The target is a DUF7352 domain-containing protein from Pseudomonadota, or possibly one domain of it, and the binder is a nanobody.

Target sequence: MRIWKFPLVVTDRQSVLMPAGANLLDVQMQGDECCLWALCDEKAPLSTRHLAMYGTGNPMPDNPGKYVATFQMRGGSLVFHAFESPDLTYTGH

Starting nanobody: QVQLQESGGGLVQAGGSLRLSCAVSGITFSEADMYWYRQAPGKQRELVAIIDDEGTTNYADSAKGRFTISRDNTKNTVYLQMDNLKPEDTAVYYCNAQYEDDMYWGQGTQVTVSS

Co-folded model of the target and the binder:
């Protein structure tokens, strides 16, 4: 197990490939780079995780998924809230 | 001060092979985790392969069975052997190093796979 860092884009939706079962820890700006830290099993196969970012005051869906982090840009004038989108691969049947 | 220099990109026909190299200086390479990313036009940068400091490898599904990441700590170099290339593999390929909670990028090398 180790903590790895993954580059993000500041955008509404994105996919990130990381070791399966990774525990998402935080999202922060390091300089101009948006970074996601996750606790990873380095031996686990890679799988896709889905993130959504919302600005403060923006409308939210009824099920936004699991909260990950709140981070700031431009000295705090832009504030975003990162969520892990719900798993849509299961239909319940 | 820290430098990552990719090489080995180019134009190749579908089904062909290329070997990418990334030479690293300015860090203790044997302690770095090394990554290959790629970015196709109009798409987000995506992870292709990982090799950690102990030599453990991992691959995106799109790369499994076709691409091989390796490292040579005596030459401070990470490699990506790409076989059975497809037009969908066309992208700029970036070397990435993570060392002491810092993340370093190379400038990228263009890979173009023609049908």
């Amino acid at each position: 197990m180790r903590i790895w860092k993954f580059p993000l884009v500041v955008t509404d939706r994105q996919s990130v490939l990381m070791p399966a079962g990774a525990n998402l820890l935080d999202v922060q700006m390091q300089g101009d780079e948006c970074c996601l830290w996750a606790l990873c099993d380095e031996k686990a196969p890679l799988s896709t995780r889905h993130l959504a970012m919302y600005g403060t005051g923006n409308p939210m869906p009824d099920n936004p998924g699991k909260y990950v982090a709140t981070f700031q840009m431009r000295g705090g004038s832009l504030v975003f809230h990162a969520f892990e989108s719900p798993d849509l691969t299961y239909t319940g049947h | 001060q820290v430098q990552l220099q990719e090489s080995g990109g180019g134009l190749v026909q579908a089904g062909g092979s290329l070997r990418l190299s990334c030479a690293v200086s300015g860090i203790t390479f044997s302690e770095a985790d090394m990554y290959w990313y790629r970015q196709a036009p109009g798409k987000q940068r995506e992870l292709v392969a990982i090799i950690d400091d102990e030599g453990t490898t991992n691959y995106a599904d799109s790369a499994k069975g076709r691409f091989t990441i390796s490292r040579d700590n005596t030459k401070n170099t990470v490699y990506l052997q790409m076989d059975n290339l497809k037009p969908e593999d066309t992208a700029v390929y970036y070397c990435n190093a993570q060392y002491e909670d810092d993340m370093y990028w190379g400038q990228g090398t263009q890979v173009t796979v023609s049908s």

The site includes the target's strand residues Arg2, Trp4, Lys5, Pro7, Leu17, Glu33 and Leu46, with Glu42 and Ala44 in a loop. Numbering runs sequentially along each chain, following no antibody scheme. Nothing here has been made or tested, and all structures and binding effects are computed. Each variant is built on, and compared with, the incumbent, the best design so far.

The first variant has tyrosine in place of Asp101, a CDR3 residue that forms a salt bridge and a backbone hydrogen bond with the target's Lys5 and a hydrogen bond with its Trp37. Of the two designs, the incumbent is the better predicted binder. The variant finds no reliable pose, perhaps because a bulky neutral ring cannot replace the charge pairing.

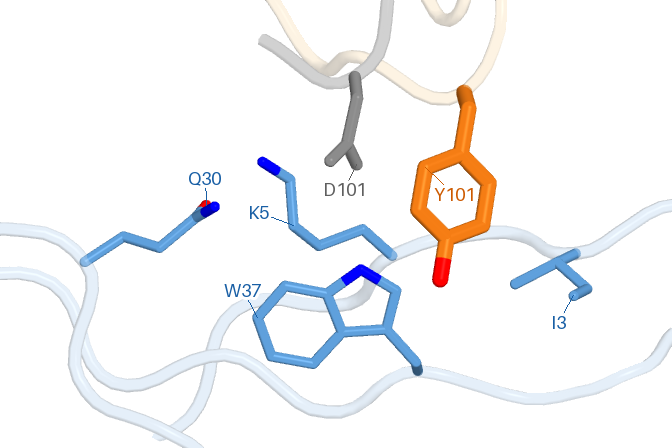
Tyrosine in place of Asp101 with target Ile3, Lys5, Gln30 and Trp37; in close-ups the old side chain is gray, the new one orange and the target's residues blue. These views use one predicted model apiece and draw its polar contacts as dashes; the description keeps to bonds found in a majority of the models.

In CDR2, glutamate in place of Asp53 comes with aspartate in place of Tyr59. Asp53 forms a salt bridge with the target's Arg2, while Tyr59 grazes its Leu46. Owing to these mutations, the modelled complex weakens. Its pose becomes uncertain, and neither change can be blamed individually.

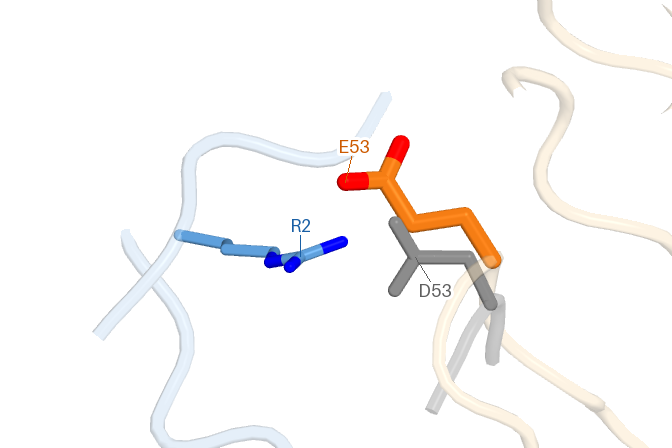
Glutamate in place of Asp53, with target Arg2.

Next come glutamine in place of Glu54 in CDR2 and glutamate in place of Asp102 in CDR3, positions that only brush the target's Arg2 and Lys5, respectively. Predicted binding is on par with the incumbent's. Both contacts stay marginal, as might be expected of conservative changes at the rim.

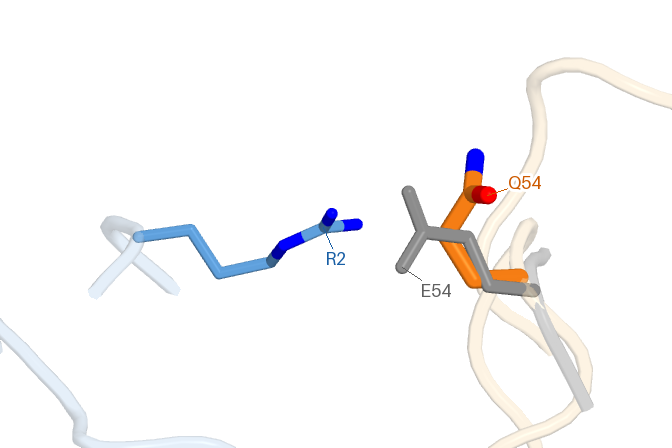
Glutamine in place of Glu54, with target Arg2.

Aspartate in place of Tyr35 removes a CDR1 ring that hardly reaches the target's Trp4. Neither design is predicted to outdo the other, so the incumbent stays. Asp35 has no steady contact; elsewhere, Thr56 settles against the target's Lys43 and Met103 leaves its Glu33. The ring appears dispensable.

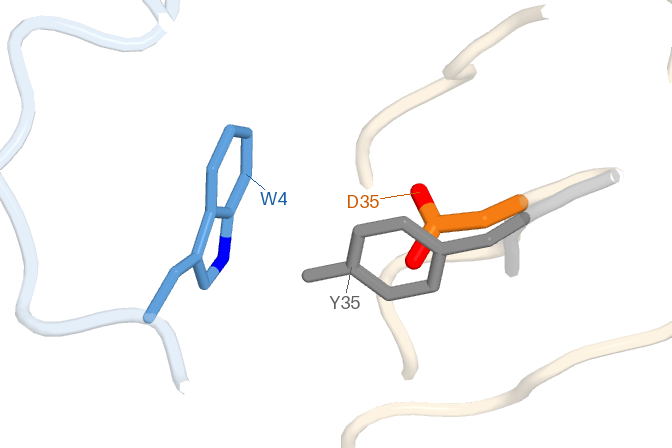
Aspartate in place of Tyr35, with target Trp4.

Glycine in place of Asp102 removes the side chain from a CDR3 position that skims the target's Lys5. With this mutation the modelled complex strengthens, and the variant becomes the incumbent. Gly102 is just as peripheral, so contacts do not explain the gain. Glycine's backbone freedom may help the loop settle.

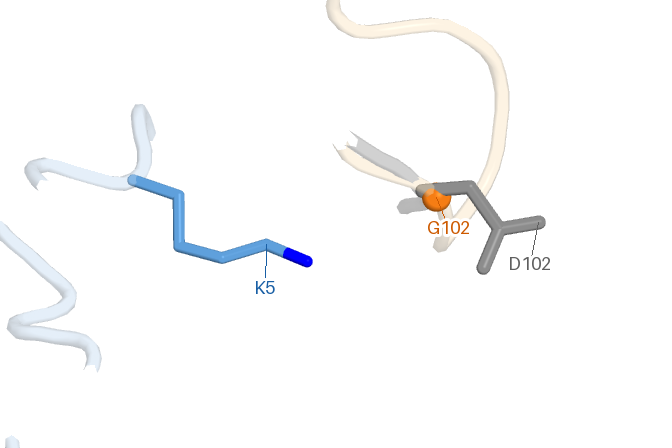
Glycine in place of Asp102, with target Lys5.

Asparagine in place of Ile50 alters a CDR2 residue that rests on the target's Trp4. This presumably makes the binder far inferior to the incumbent. No dependable pose emerges, suggesting that a polar amide is a poor substitute for an aliphatic side chain against the indole ring.

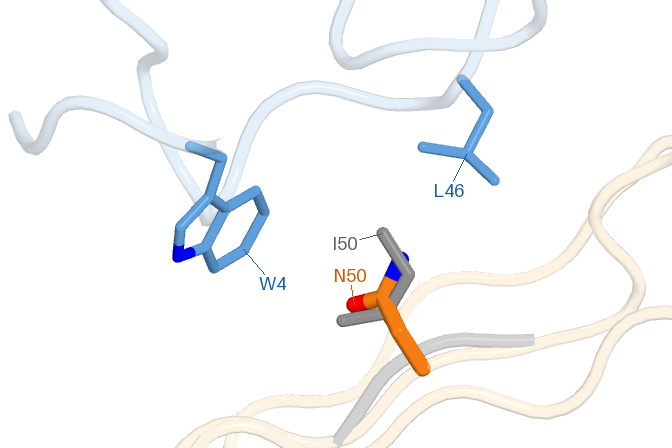
Asparagine in place of Ile50, laid onto the earlier design's pose, with target Trp4 and Leu46.

Aspartate in place of Met103 changes a CDR3 residue lying against the target's Lys5, Pro7 and Glu33. The incumbent is by far the better predicted binder, and the variant cannot be placed with confidence. A short carboxylate probably forfeits methionine's nonpolar packing and may also repel Glu33.

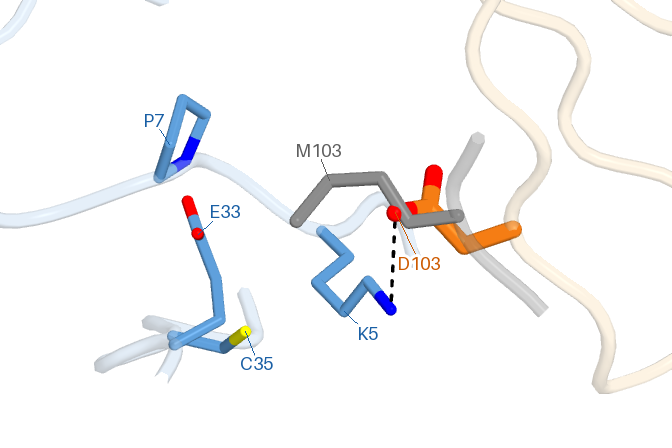
Aspartate in place of Met103, with target Lys5, Pro7, Glu33 and Cys35.

Asparagine in place of Thr56 modifies a CDR2 residue in faint contact with the target's Glu42 and Lys43. The computed complex weakens. Asn56 keeps only the faint touch on Lys43, a difference too small to explain the result.

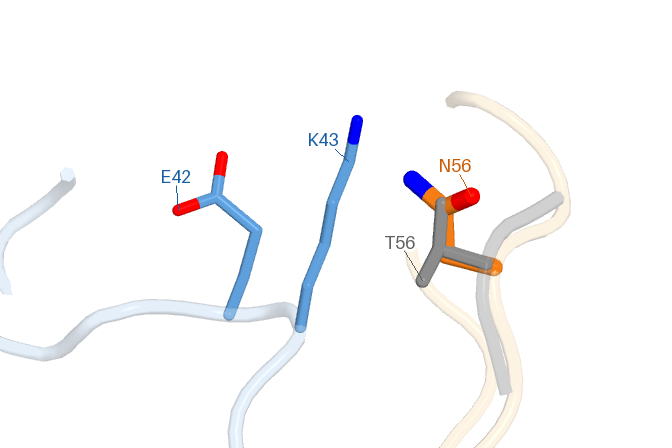
Asparagine in place of Thr56, with target Glu42 and Lys43.

Another variant has leucine in place of both Asn58 in CDR2 and Gln98 in CDR3. Asn58 hydrogen-bonds to the backbone of the target's Ala44 and touches its Leu46; Gln98 lies against the target's Lys5 and hydrogen-bonds to its backbone. The pair presumably makes the binder inferior to the incumbent. Leu58 meets the target's Trp4, Glu42 and Leu46, and Leu98 its Trp4 and Lys5, but both hydrogen bonds vanish. The binder's Asp52 gains a salt bridge to Arg2 while its Arg45 loses one to Glu33. The added packing may not repay the lost polar bonds.

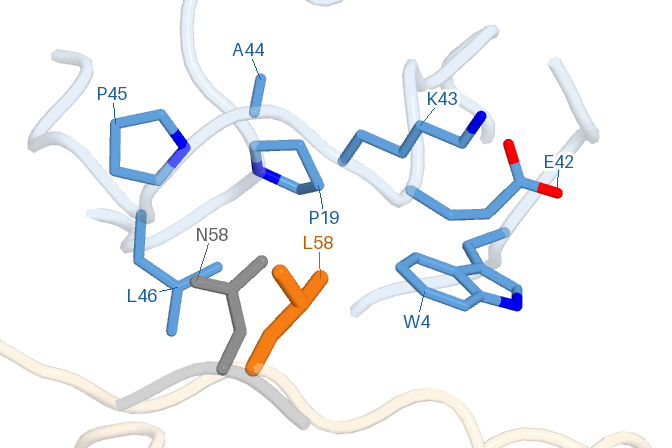
Leucine in place of Asn58, with target Trp4, Glu42, Ala44 and Leu46 among the residues drawn.

Tyrosine in place of Gln98 is paired with glutamine in place of Met103, changing two CDR3 residues that lie against the target's Lys5, the methionine also against its Pro7. The incumbent is predicted to bind far better. The variant has no settled pose; losing Gln98's hydrogen bond, Met103's nonpolar surface, or both could be responsible.

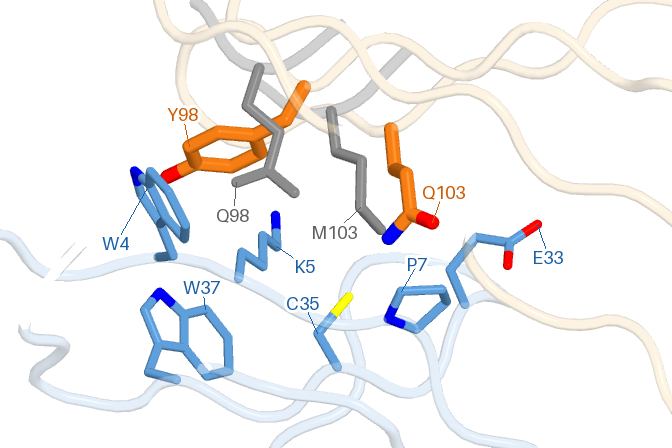
Tyrosine in place of Gln98 and glutamine in place of Met103, with target Trp4, Lys5, Pro7 and Glu33 among the residues drawn.

Glutamine in place of Asp53 neutralizes a CDR2 salt-bridge partner of the target's Arg2. The modelled complex holds about as before, and the incumbent remains. Gln53 simply leans on Arg2, which suggests that this charge contributes little.

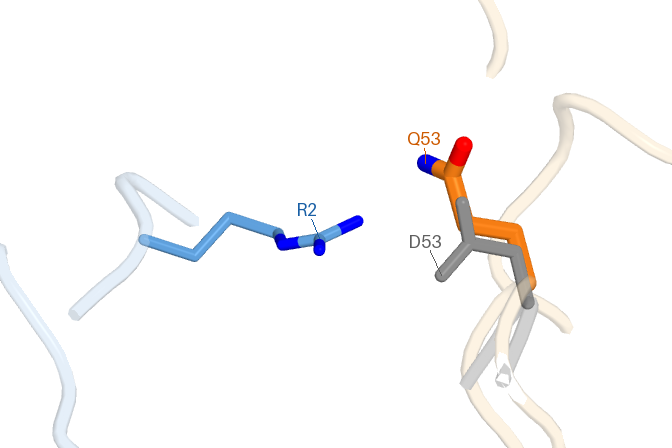
Glutamine in place of Asp53, with target Arg2.

Leucine in place of Tyr35 revisits the CDR1 position at the fringe of the target's Trp4. This presumably makes the binder superior to the incumbent, which it replaces. Leu35 has no steady target contact itself. The binder's Asp33 now packs against Arg2, its Thr56 against Lys43, and its Gln44 shifts from Gln14 to Val9, while Met103 leaves the target's Glu33. Since aspartate here made no difference, the benefit may come indirectly from how a compact nonpolar side chain seats its neighbours.

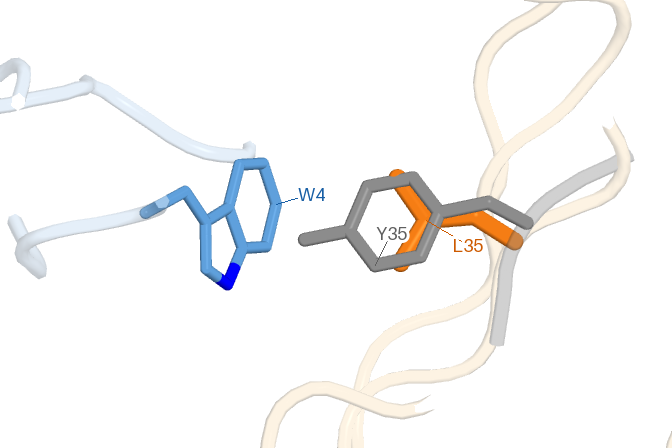
Leucine in place of Tyr35, with target Trp4.

Threonine in place of Asp52 is combined with leucine in place of Asn58, both in CDR2. Asp52 sits near the like-charged target Glu42, and Asn58 touches the target's Leu46 and hydrogen-bonds to the backbone of its Glu42 and Ala44. Of the two designs, the variant is the better predicted binder and becomes the incumbent. Thr52 fits against the target's Arg2, Trp4 and Glu42, and Leu58 against its Trp4, Glu42 and Leu46, though Thr56 leaves Lys43. Relieved repulsion and fuller cover of Trp4 are plausible reasons, but neither mutation is tested alone. Leu58's success in this pairing does cast suspicion on Leu98 in the earlier one.

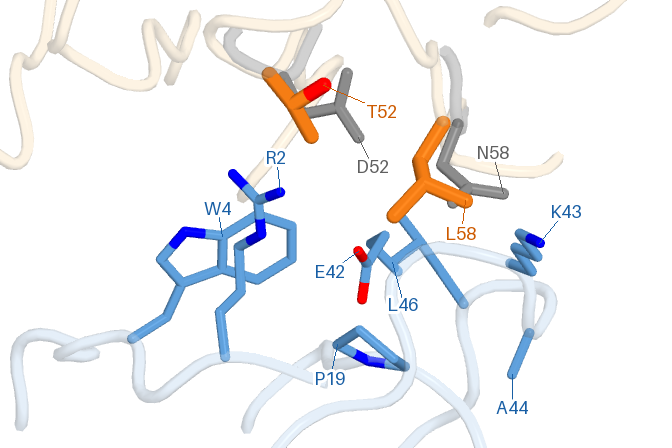
Threonine in place of Asp52 and leucine in place of Asn58, with target Arg2, Trp4, Glu42 and Leu46 among the residues drawn.

Phenylalanine in place of Ile50 enlarges a CDR2 side chain resting on the target's Trp4. The modelled complex weakens sharply. Phe50 still reaches Trp4, but Asp33 and Thr52 lose their packing against the target's Arg2, and Thr52 also leaves its Glu42. The ring probably crowds the site; taken with asparagine, it implies that both size and nonpolar character matter.

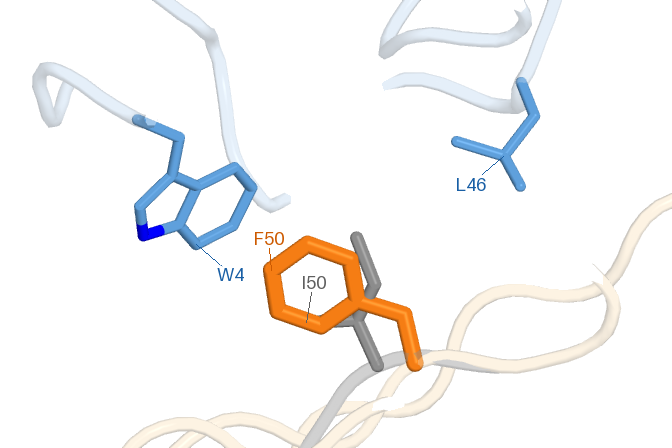
Phenylalanine in place of Ile50, with target Trp4 and Leu46.

Asparagine in place of Asp53 keeps the shape of this partner of the target's Arg2 but removes its charge. Predicted binding is level with the incumbent's, and the mutation is not kept. A hydrogen bond to Arg2 replaces the salt bridge and seems to serve as well, while the binder's Glu54 comes near the like-charged Glu42.

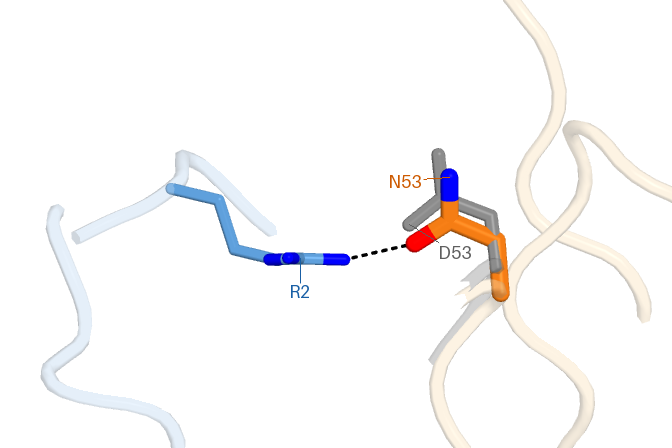
Asparagine in place of Asp53, with target Arg2.

Isoleucine in place of Asp33 comes with leucine in place of Asp101. In CDR1, Asp33 lies against the target's Arg2 and Trp4, with a salt bridge to the first and a hydrogen bond to the second. In this incumbent, Asp101 makes only its backbone hydrogen bond to the target's Lys5. The incumbent is much the better predicted binder. Leu101 keeps that backbone bond, and Ile33 keeps the packing but neither polar bond, while Thr52 parts from Arg2 and Glu42. The lost bonds at position 33 are the likelier cause, though the pairing leaves this open.

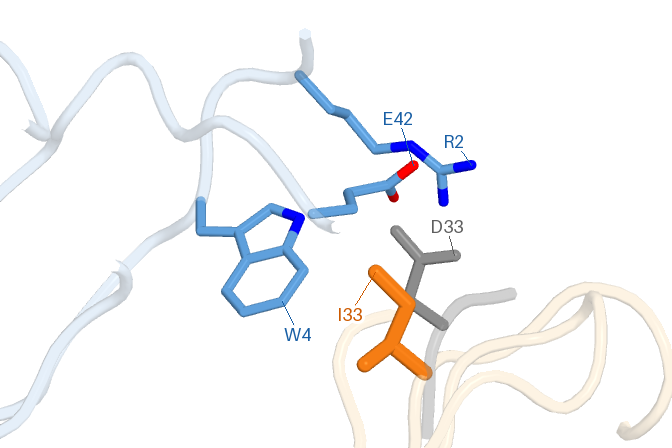
Isoleucine in place of Asp33, with target Arg2, Trp4 and Glu42.

Glycine in place of Asp53 removes the side chain that pairs with the target's Arg2. The computed complex stays about as strong, and the incumbent stands. Gly53 makes no steady contact, so the salt bridge looks expendable, perhaps because Asp33 already engages that arginine.

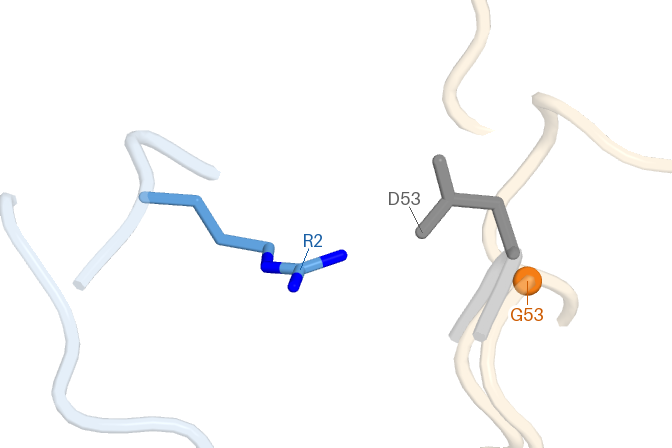
Glycine in place of Asp53, with target Arg2.

Valine goes in place of both Leu58, which contacts the target's Trp4, Glu42 and Leu46, and Asp101, whose backbone bonds to its Lys5. This presumably leaves the binder inferior to the incumbent. Val101 retains the backbone bond, while Val58 touches only the target's Pro45 and Leu46. Valine may be too short to cover Trp4, although losing Asp101's charge could also contribute.

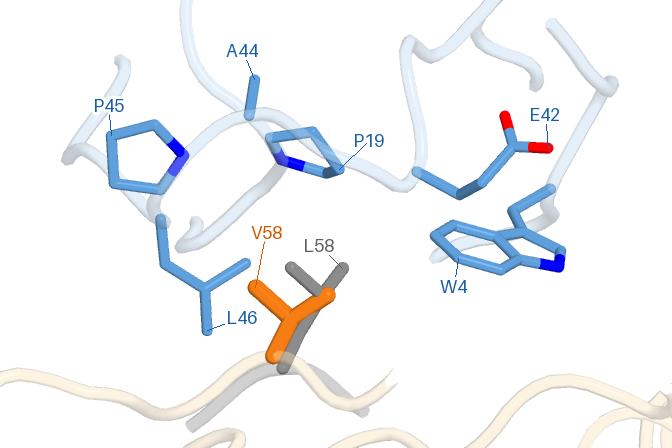
Valine in place of Leu58, with target Trp4, Glu42, Pro45 and Leu46 among the residues drawn.

Glycine in place of Asp33 removes the CDR1 side chain that bonds to the target's Arg2 and Trp4. The incumbent is by far the better predicted binder. Gly33 has no steady contact, and Thr52 again loses the target's Arg2 and Glu42. This single mutation suggests that Asp33 anchors this end of the interface and supports its neighbour's packing.

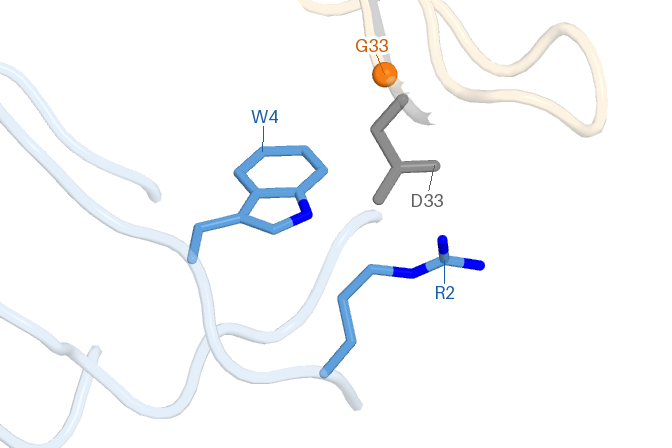
Glycine in place of Asp33, with target Arg2 and Trp4.

The best design overall carries leucine in place of Tyr35, threonine in place of Asp52, leucine in place of Asn58 and glycine in place of Asp102. It has a confidently modelled interface and is predicted to bind far better than the starting nanobody.

Final sequence: QVQLQESGGGLVQAGGSLRLSCAVSGITFSEADMLWYRQAPGKQRELVAIITDEGTTLYADSAKGRFTISRDNTKNTVYLQMDNLKPEDTAVYYCNAQYEDGMYWGQGTQVTVSS

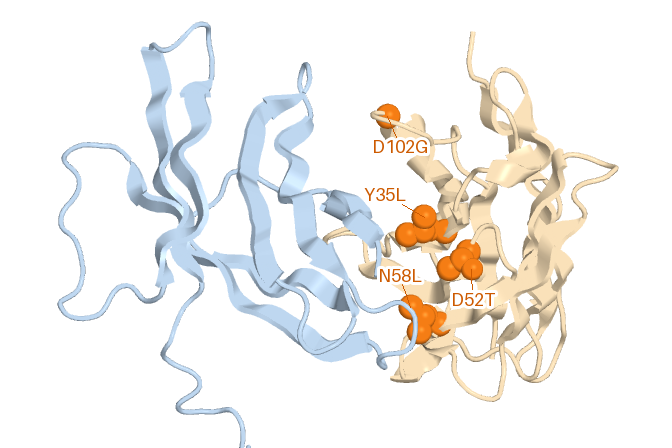
The whole final complex, with the target pale blue, the binder pale orange and the side chains that differ from the start as orange spheres.

The predictions favor a binder built around the target's Trp4 and Arg2. That means aspartate at binder position 33 to bond with both, a medium aliphatic side chain at 50 against the indole, and, as a pair, threonine at 52 and leucine at 58 to extend the packing toward the target's Glu42 and Leu46. Along the target's Lys5 and Pro7, they favor keeping Met103 for nonpolar contact, Asp101, and probably Gln98 for its hydrogen bond to the backbone. The framework's Tyr37, Arg45, Leu47 and Trp105 also contact the target, but are never varied.

Away from the main contacts, leucine at 35, glycine at 102 and threonine at 56 are preferred, while position 53 tolerates glutamine, asparagine or glycine. The changes to avoid, on these predictions, are stripping the carboxylate from 33, putting a polar or aromatic residue at 50, an acid at 103 or tyrosine at 101, and possibly shortening the side chain at 58.